# A nanobody against a Rieske domain-containing protein

Target sequence: MAIANQQSGPNPSKEWELLCGVSELENMEATRIEIDDLKLSVSKIDESIYVVSDMCTHANYSLSDGPLHAENLTIECWKHGAQFCLSTGAALTLPATRPLDTFPTEVHGENVYIYLPRKGNNE

Starting nanobody, numbered sequentially along the chain: QVQLQESGGGLVQAGGSLRLSCTTSGRLSSTGAVSWFRQAPGEEREFVGAIILDDGSTDYADSVKGRFTISRDNAKNTFYLQMNSLKTEDTAVYYCAAGNTPKKYRGKNMAYWGQGTQVTVSS

Structure prediction before any mutation:
């Protein structure tokens, strides 16, 4: 069985970036992180890490300031109670109707990496 | 990737002063912090102080409060730890570290670490 030595972590393309250390994330708590102009909400629920856009699609409030619901895997906007699925971004309750962007992550060693959208492919 | 390099360590007599530098390369998140930690032989690494990159506010461990000061020089991409009134118990390897979340600047699992610089305080 051959072991490829090209990949000692996530894909080294510039779409994968270091997000944070795993220990920077508190269990059952959303954490706000900004990368360039992206505002992200990072949630750690036991061994799983979920990243969504931090801004509620109903109103411009930070989702990281609201509660997580671990049994449903949702994050709730503190202002109007809109809930979103952490894994899909789906708006699950009114007043929100538009989903959040979600971002893949990989954990390698003690670090979390995030996959960001490629630039220039949408023309 | 962010890289950190400490310098300025050395031998100093008790009561004396020393300034450490942490030169950074790469981009740090605006939601992050730069922290100083220290580790004496056989001891756990301990928090010394931090500067929050968003607003420049600082925080210090009780053991160094009033004696140590953190500052930043944006033109040189350098952070300083000014250590005054040094005691023999300040003898340690000093590390600078950076993290991308505002909540975890006291934690030993920050995303980026320097290699450390030795400070020895003689009686």
């Amino acid at each position: 069985m051959a072991i490829a030595n090209q990949q000692s972590g996530p894909n080294p393309s510039k779409e994968w970036e270091l997000l944070c250390g795993v220990s920077e994330l508190e269990n059952m708590e959303a954490t706000r992180i900004e990368i360039d102009d992206l505002k992200l909400s990072v949630s750690k629920i036991d061994e799983s890490i979920y990243v969504v856009s931090d801004m509620c699609t109903h109103a411009n409030y930070s989702l990281s300031d609201g509660p997580l619901h671990a049994e449903n895997l949702t994050i709730e906007c503190w202002k109007h109670g809109a809930q979103f699925c952490l894994s899909t971004g789906a708006a699950l309750t009114l007043p929100a109707t538009r989903p959040l962007d979600t971002f893949p992550t990989e954990v390698h060693g003690e670090n979390v990496y995030i996959y960001l959208p490629r630039k220039g492919n949408n023309e | 990737q962010v890289q950190l390099q400490e310098s300025g360590g050395g031998l100093v007599q008790a009561g004396g002063s020393l300034r450490l530098s942490c030169t950074t390369s790469g981009r740090l998140s605006s939601t992050g912090a730069v922290s100083w930690f220290r580790q004496a032989p056989g001891e756990e690494r301990e928090f010394v102080g931090a500067i929050i990159l968003d607003d420049g506010s600082t925080d210090y461990a009780d053991s160094v409060k009033g004696r140590f000061t953190i500052s930043r020089d944006n033109a040189k991409n350098t952070f300083y730890l000014q250590m005054n009134s040094l005691k023999t118990e300040d003898t340690a390897v000093y590390y600078c570290a950076a993290g991308n979340t505002p909540k975890k600047y006291r934690g030993k699992n920050m995303a980026y670490w320097g290699q450390g610089t030795q400070v020895t305080v003689s009686s």

All structures here are computer models, and every effect on binding is predicted from them rather than measured.

## The CDR3 and CDR1 contact surfaces

The first trial, A111→E in the binder's CDR3, is predicted to weaken binding. Alanine sits at the edge of contact with target L18, C20, G21 and E24, and with glutamate the nanobody cannot be placed reliably. A carboxylate is probably unwelcome between nonpolar side chains and another acid. The starting design remains the current lead.

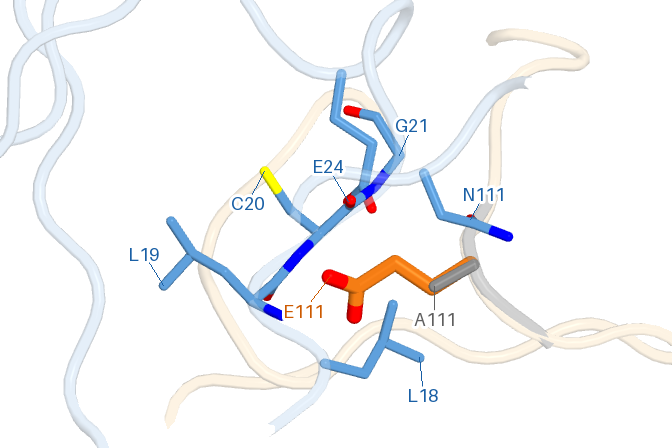
A111→E laid onto the earlier pose near target L18, C20 and E24, with the old side chain gray, the new one orange and target residues blue. The close-ups each come from a single predicted structure, whose polar contacts are dashed; the text goes by what most predictions agree on, which may be fewer bonds.

With T101→H, also in CDR3, computed binding goes down. Threonine hydrogen-bonds to target E24 through both backbone and side chain, and rests against target T31 and I33. The histidine variant has no dependable pose, perhaps because a ring cannot fit where the small hydroxyl and methyl groups do.

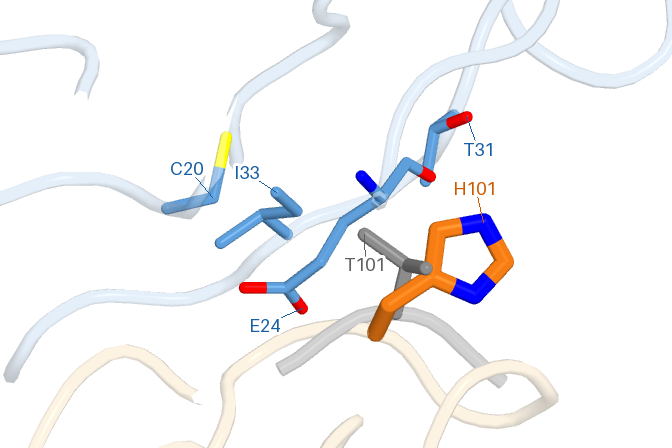
T101→H beside target E24, T31 and I33.

In CDR1, T31→K gives a poorer predicted binder. The binder's threonine lies against target E34 and hydrogen-bonds to its backbone. Lysine might seem a natural partner for glutamate, but its complex is uncertain; a long side chain is probably ill suited to that close backbone contact.

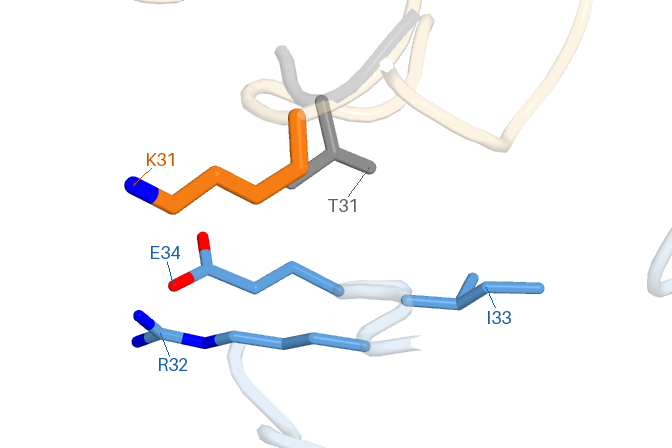
Binder T31→K with target R32, I33 and E34.

P102→K in CDR3 leaves computed binding essentially unchanged. Neither residue keeps a steady contact with the target, although the neighbouring binder T101 loses its packing against target E24. The substitution is not kept.

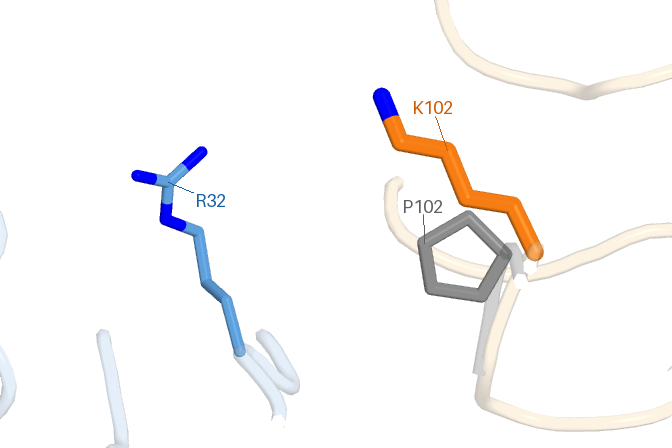
P102→K near target R32.

At the same position, P102→T is predicted to diminish binding. No trustworthy pose emerges, and proline had no consistent contact to lose. Since lysine is tolerated, the loss of proline alone is not the reason, and the contacts leave this result unexplained.

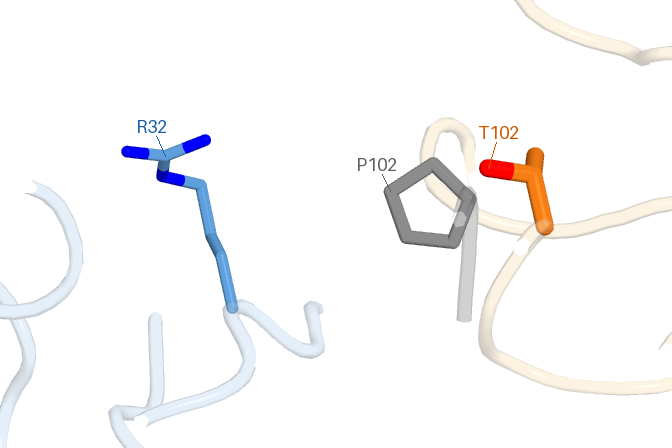
P102→T near target R32.

Computed binding also falls with S30→K in CDR1. Serine only grazes target E34, and the lysine variant finds no convincing placement. There may be little room for a long side chain here, even one of complementary charge.

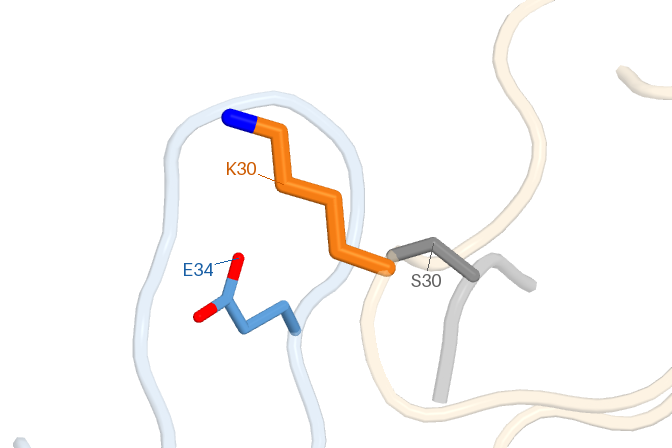
S30→K alongside target E34.

## The rim of the interface

K104→N in CDR3 is predicted to strengthen binding. Lysine lies across target E24 and E26 and forms a salt bridge with E26. Asparagine gives up that bridge, stays against E24 and hydrogen-bonds to its backbone. Elsewhere, the backbone of binder A111 gains a hydrogen bond to target E24, and binder R27 settles against target D36. A short amide plausibly seats the loop better than a flexible ion pair does. This variant becomes the current lead.

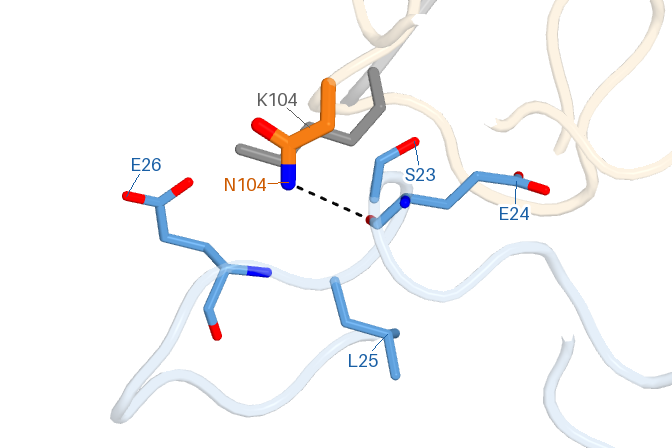
K104→N with target S23, E24, L25 and E26.

Made on that lead, L28→T in CDR1 lowers computed binding. Neither side chain engages the target steadily, but the pose shifts. Binder N100 and N104 lose hydrogen bonds to target E24, and binder N109 loses its packing against target E110. The cost thus appears to be paid at a distance, in CDR3, and leucine stays.

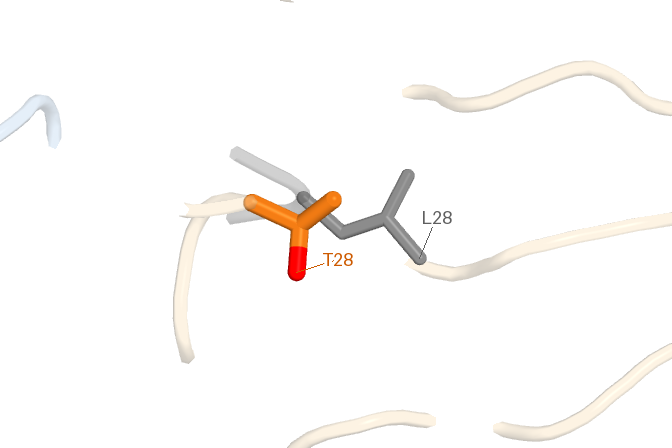
L28→T, with no target residue close enough to be drawn.

G107→D in CDR3 makes a far poorer predicted binder. Glycine just brushes target S23, and with aspartate the complex is no longer well defined. The loop may need glycine's backbone freedom, or the added charge may be repelled by this acidic surface; the trial cannot separate the two.

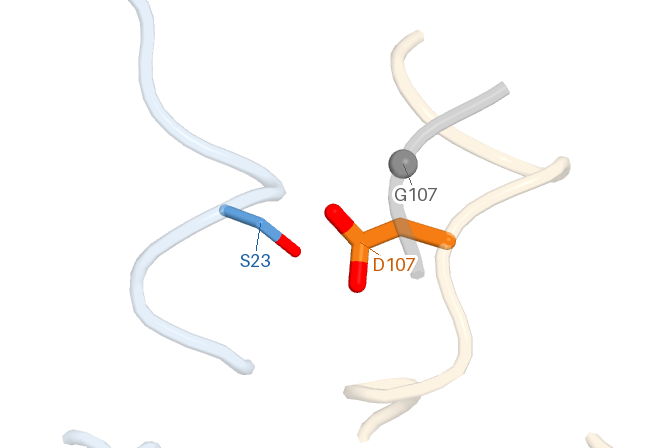
G107→D next to target S23.

## The base of CDR3

N100→L is predicted to weaken binding greatly. The binder's asparagine hydrogen-bonds to the backbone of target L19, while its own backbone bonds to target E24. Leucine is similar in size but has no polar side-chain group, and the variant cannot be positioned with confidence. This suggests that the amide's bond to L19 is an anchor.

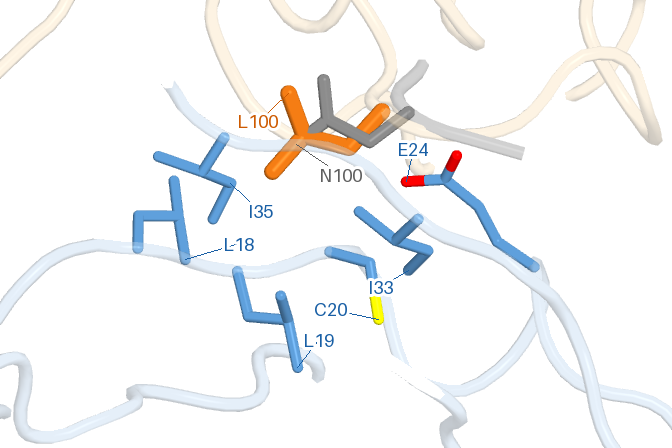
N100→L among target L18, L19, C20, E24, I33 and I35.

Across the loop, M110→L sends computed binding down. Methionine skims target S23 and E24, and leucine skims only E24. More telling is that binder N104 and A111 both lose their hydrogen bonds to target E24, so methionine may serve mainly to hold its neighbours in position.

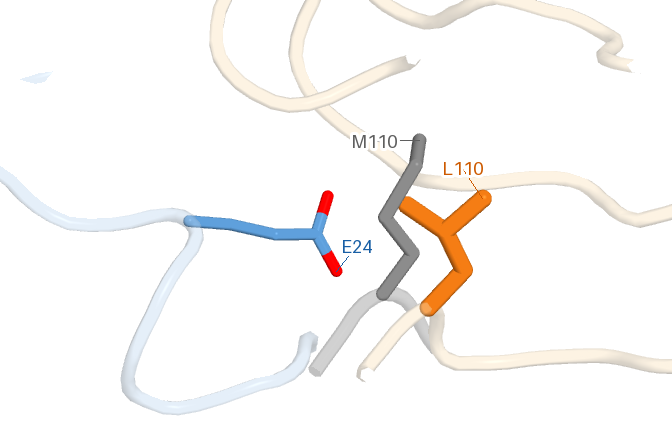
M110→L near target E24.

M110→R is likewise a poorer predicted binder than the current lead. Arginine makes only marginal contact with target E24 and forms no salt bridge. Binder N100 gains packing against target L19, but binder N104 and N109 lose hydrogen bonds to target E24 and E110, respectively, and binder A111 no longer rests on target C20. This again points to a supporting role for methionine.

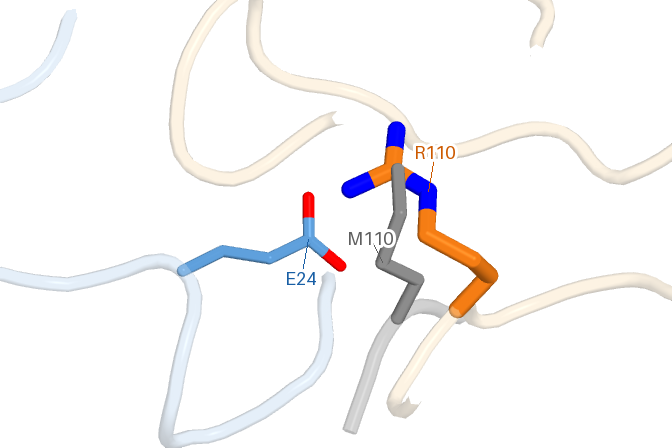
M110→R near target E24.

## CDR1 along the target's R32–I35 strand

Computed binding drops sharply with binder T31→M. In the current lead, this threonine lies along target R32, I33 and E34 and hydrogen-bonds to the E34 backbone. Methionine has no hydroxyl to make that bond and yields no reliable pose. Together with the lysine result, this argues for a short polar residue here.

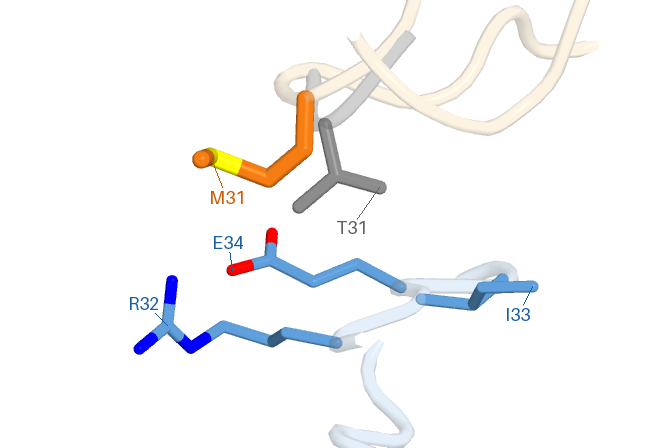
Binder T31→M against target R32, I33 and E34.

S29→N is predicted to diminish binding severely. The binder's serine also hydrogen-bonds to the backbone of target E34, and with asparagine the docking becomes uncertain. An amide can form hydrogen bonds too, so the likely problem is reach and geometry, since a backbone partner has little freedom to adjust.

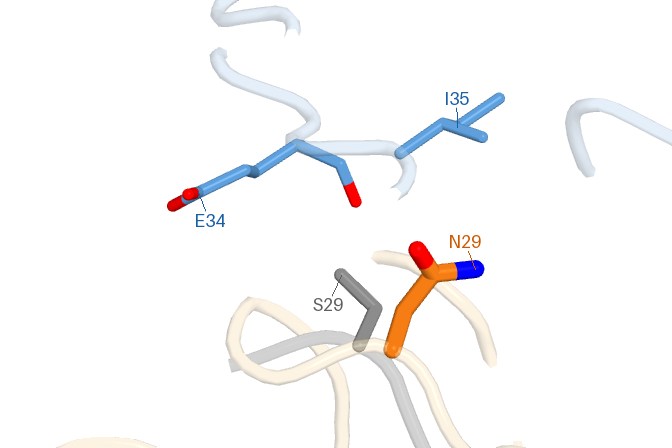
S29→N beside target E34 and I35.

## CDR3 around target C20 and E24

A111→L is predicted to boost binding. In the current lead, the binder's alanine contacts target L18 and C20, and its backbone hydrogen-bonds to target E24. Leucine keeps the nonpolar contacts but loses that bond as the pose shifts. Binder K103 now leans on target E24, binder N104 trades its bond to the E24 backbone for a hydrogen bond and packing with target S23, and binder N109 loses its packing against target E110.

The larger hydrophobic side chain probably covers the L18–C20 patch better, which suggests that glutamate's trouble here was charge more than size. This design, carrying N104 and L111, is now the current lead.

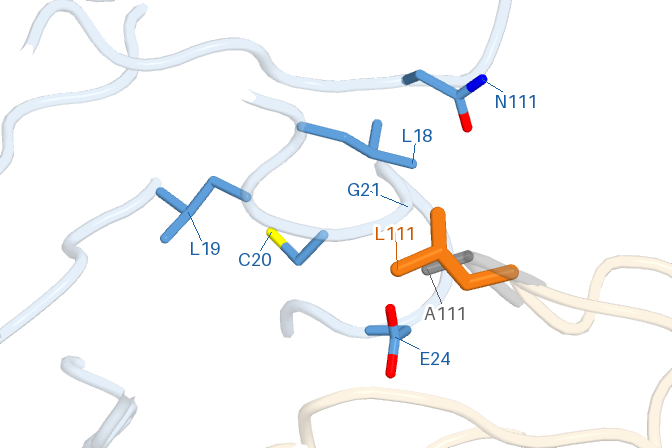
A111→L with target L18, C20, G21 and E24.

T101→F produces a much poorer predicted binder. Phenylalanine still touches target E24 and T31, but loses threonine's hydrogen bonds to E24 and its contact with target I33. Binder N100 also loses its backbone bond to target E24, and binder N104 lets go of target S23. As with histidine, a ring seems too bulky for this site, and threonine is retained.

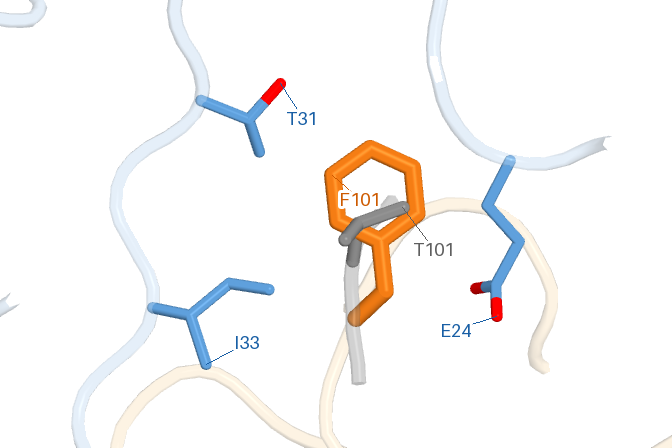
T101→F beside target E24, T31 and I33.

## CDR1 around position 28

L28→T, now made on the lead carrying L111, raises computed binding. Leucine has no steady target contact, whereas threonine hydrogen-bonds to target D36 through both its hydroxyl and its backbone, including a backbone-to-backbone pairing. The backbone of binder Q1 gains a bond to target E17, while binder R27 lies against E17 and bonds to the backbone of target P117. In exchange, binder N100 and T101 lose backbone-mediated bonds with target E24.

The same substitution lowered computed binding earlier, and the two backgrounds differ only at binder position 111. The shift in pose that came with L111 plausibly brings target D36 within threonine's reach. The substitution is kept.

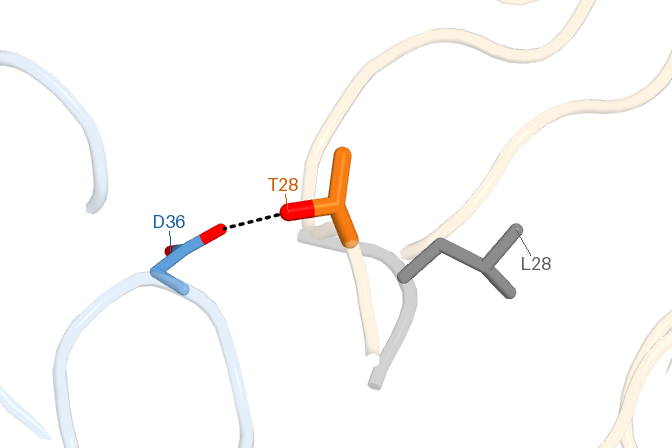
L28→T beside target D36, with the old binder laid onto the new pose.

## The whole interface

The best design combines L28→T, K104→N and A111→L. It is a far better predicted binder than the start, and its interface is modelled with confidence.

Final sequence: QVQLQESGGGLVQAGGSLRLSCTTSGRTSSTGAVSWFRQAPGEEREFVGAIILDDGSTDYADSVKGRFTISRDNAKNTFYLQMNSLKTEDTAVYYCAAGNTPKNYRGKNMLYWGQGTQVTVSS

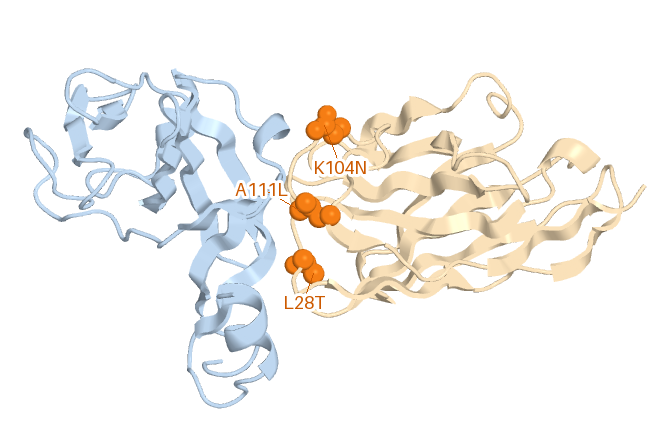
The final complex, with the target pale blue, the binder pale orange and the side chains that differ from the start as orange spheres.

## What this target wants from a binder

In CDR1, the predictions favor small hydroxyl-bearing residues along the target's R32–D36 stretch. Binder S29 and T31 bond to the backbone of target E34, binder S30 to its side chain, and binder T28, given L111, to target D36. Binder R27, never varied, supplies the charge pairing through salt bridges to target E15, E17 and D36.

In CDR3, they favor compact polar residues: N100 for the backbone of target L19, T101 for target E24 and I33, and N104 for target S23, with binder K103 also holding target E24. Hydrophobic bulk belongs at binder L111 and Y112, over target C20 and L18. Binder G107 and M110 are best kept despite their slight contact.

The predictions disfavor rings at binder position 101, longer side chains at 29 to 31, loss of the amide at 100, and acids at 107 or 111. Although the site is acidic, none of the added lysines or arginines improves computed binding; well-placed short hydrogen-bonding groups appear to matter more than extra positive charge.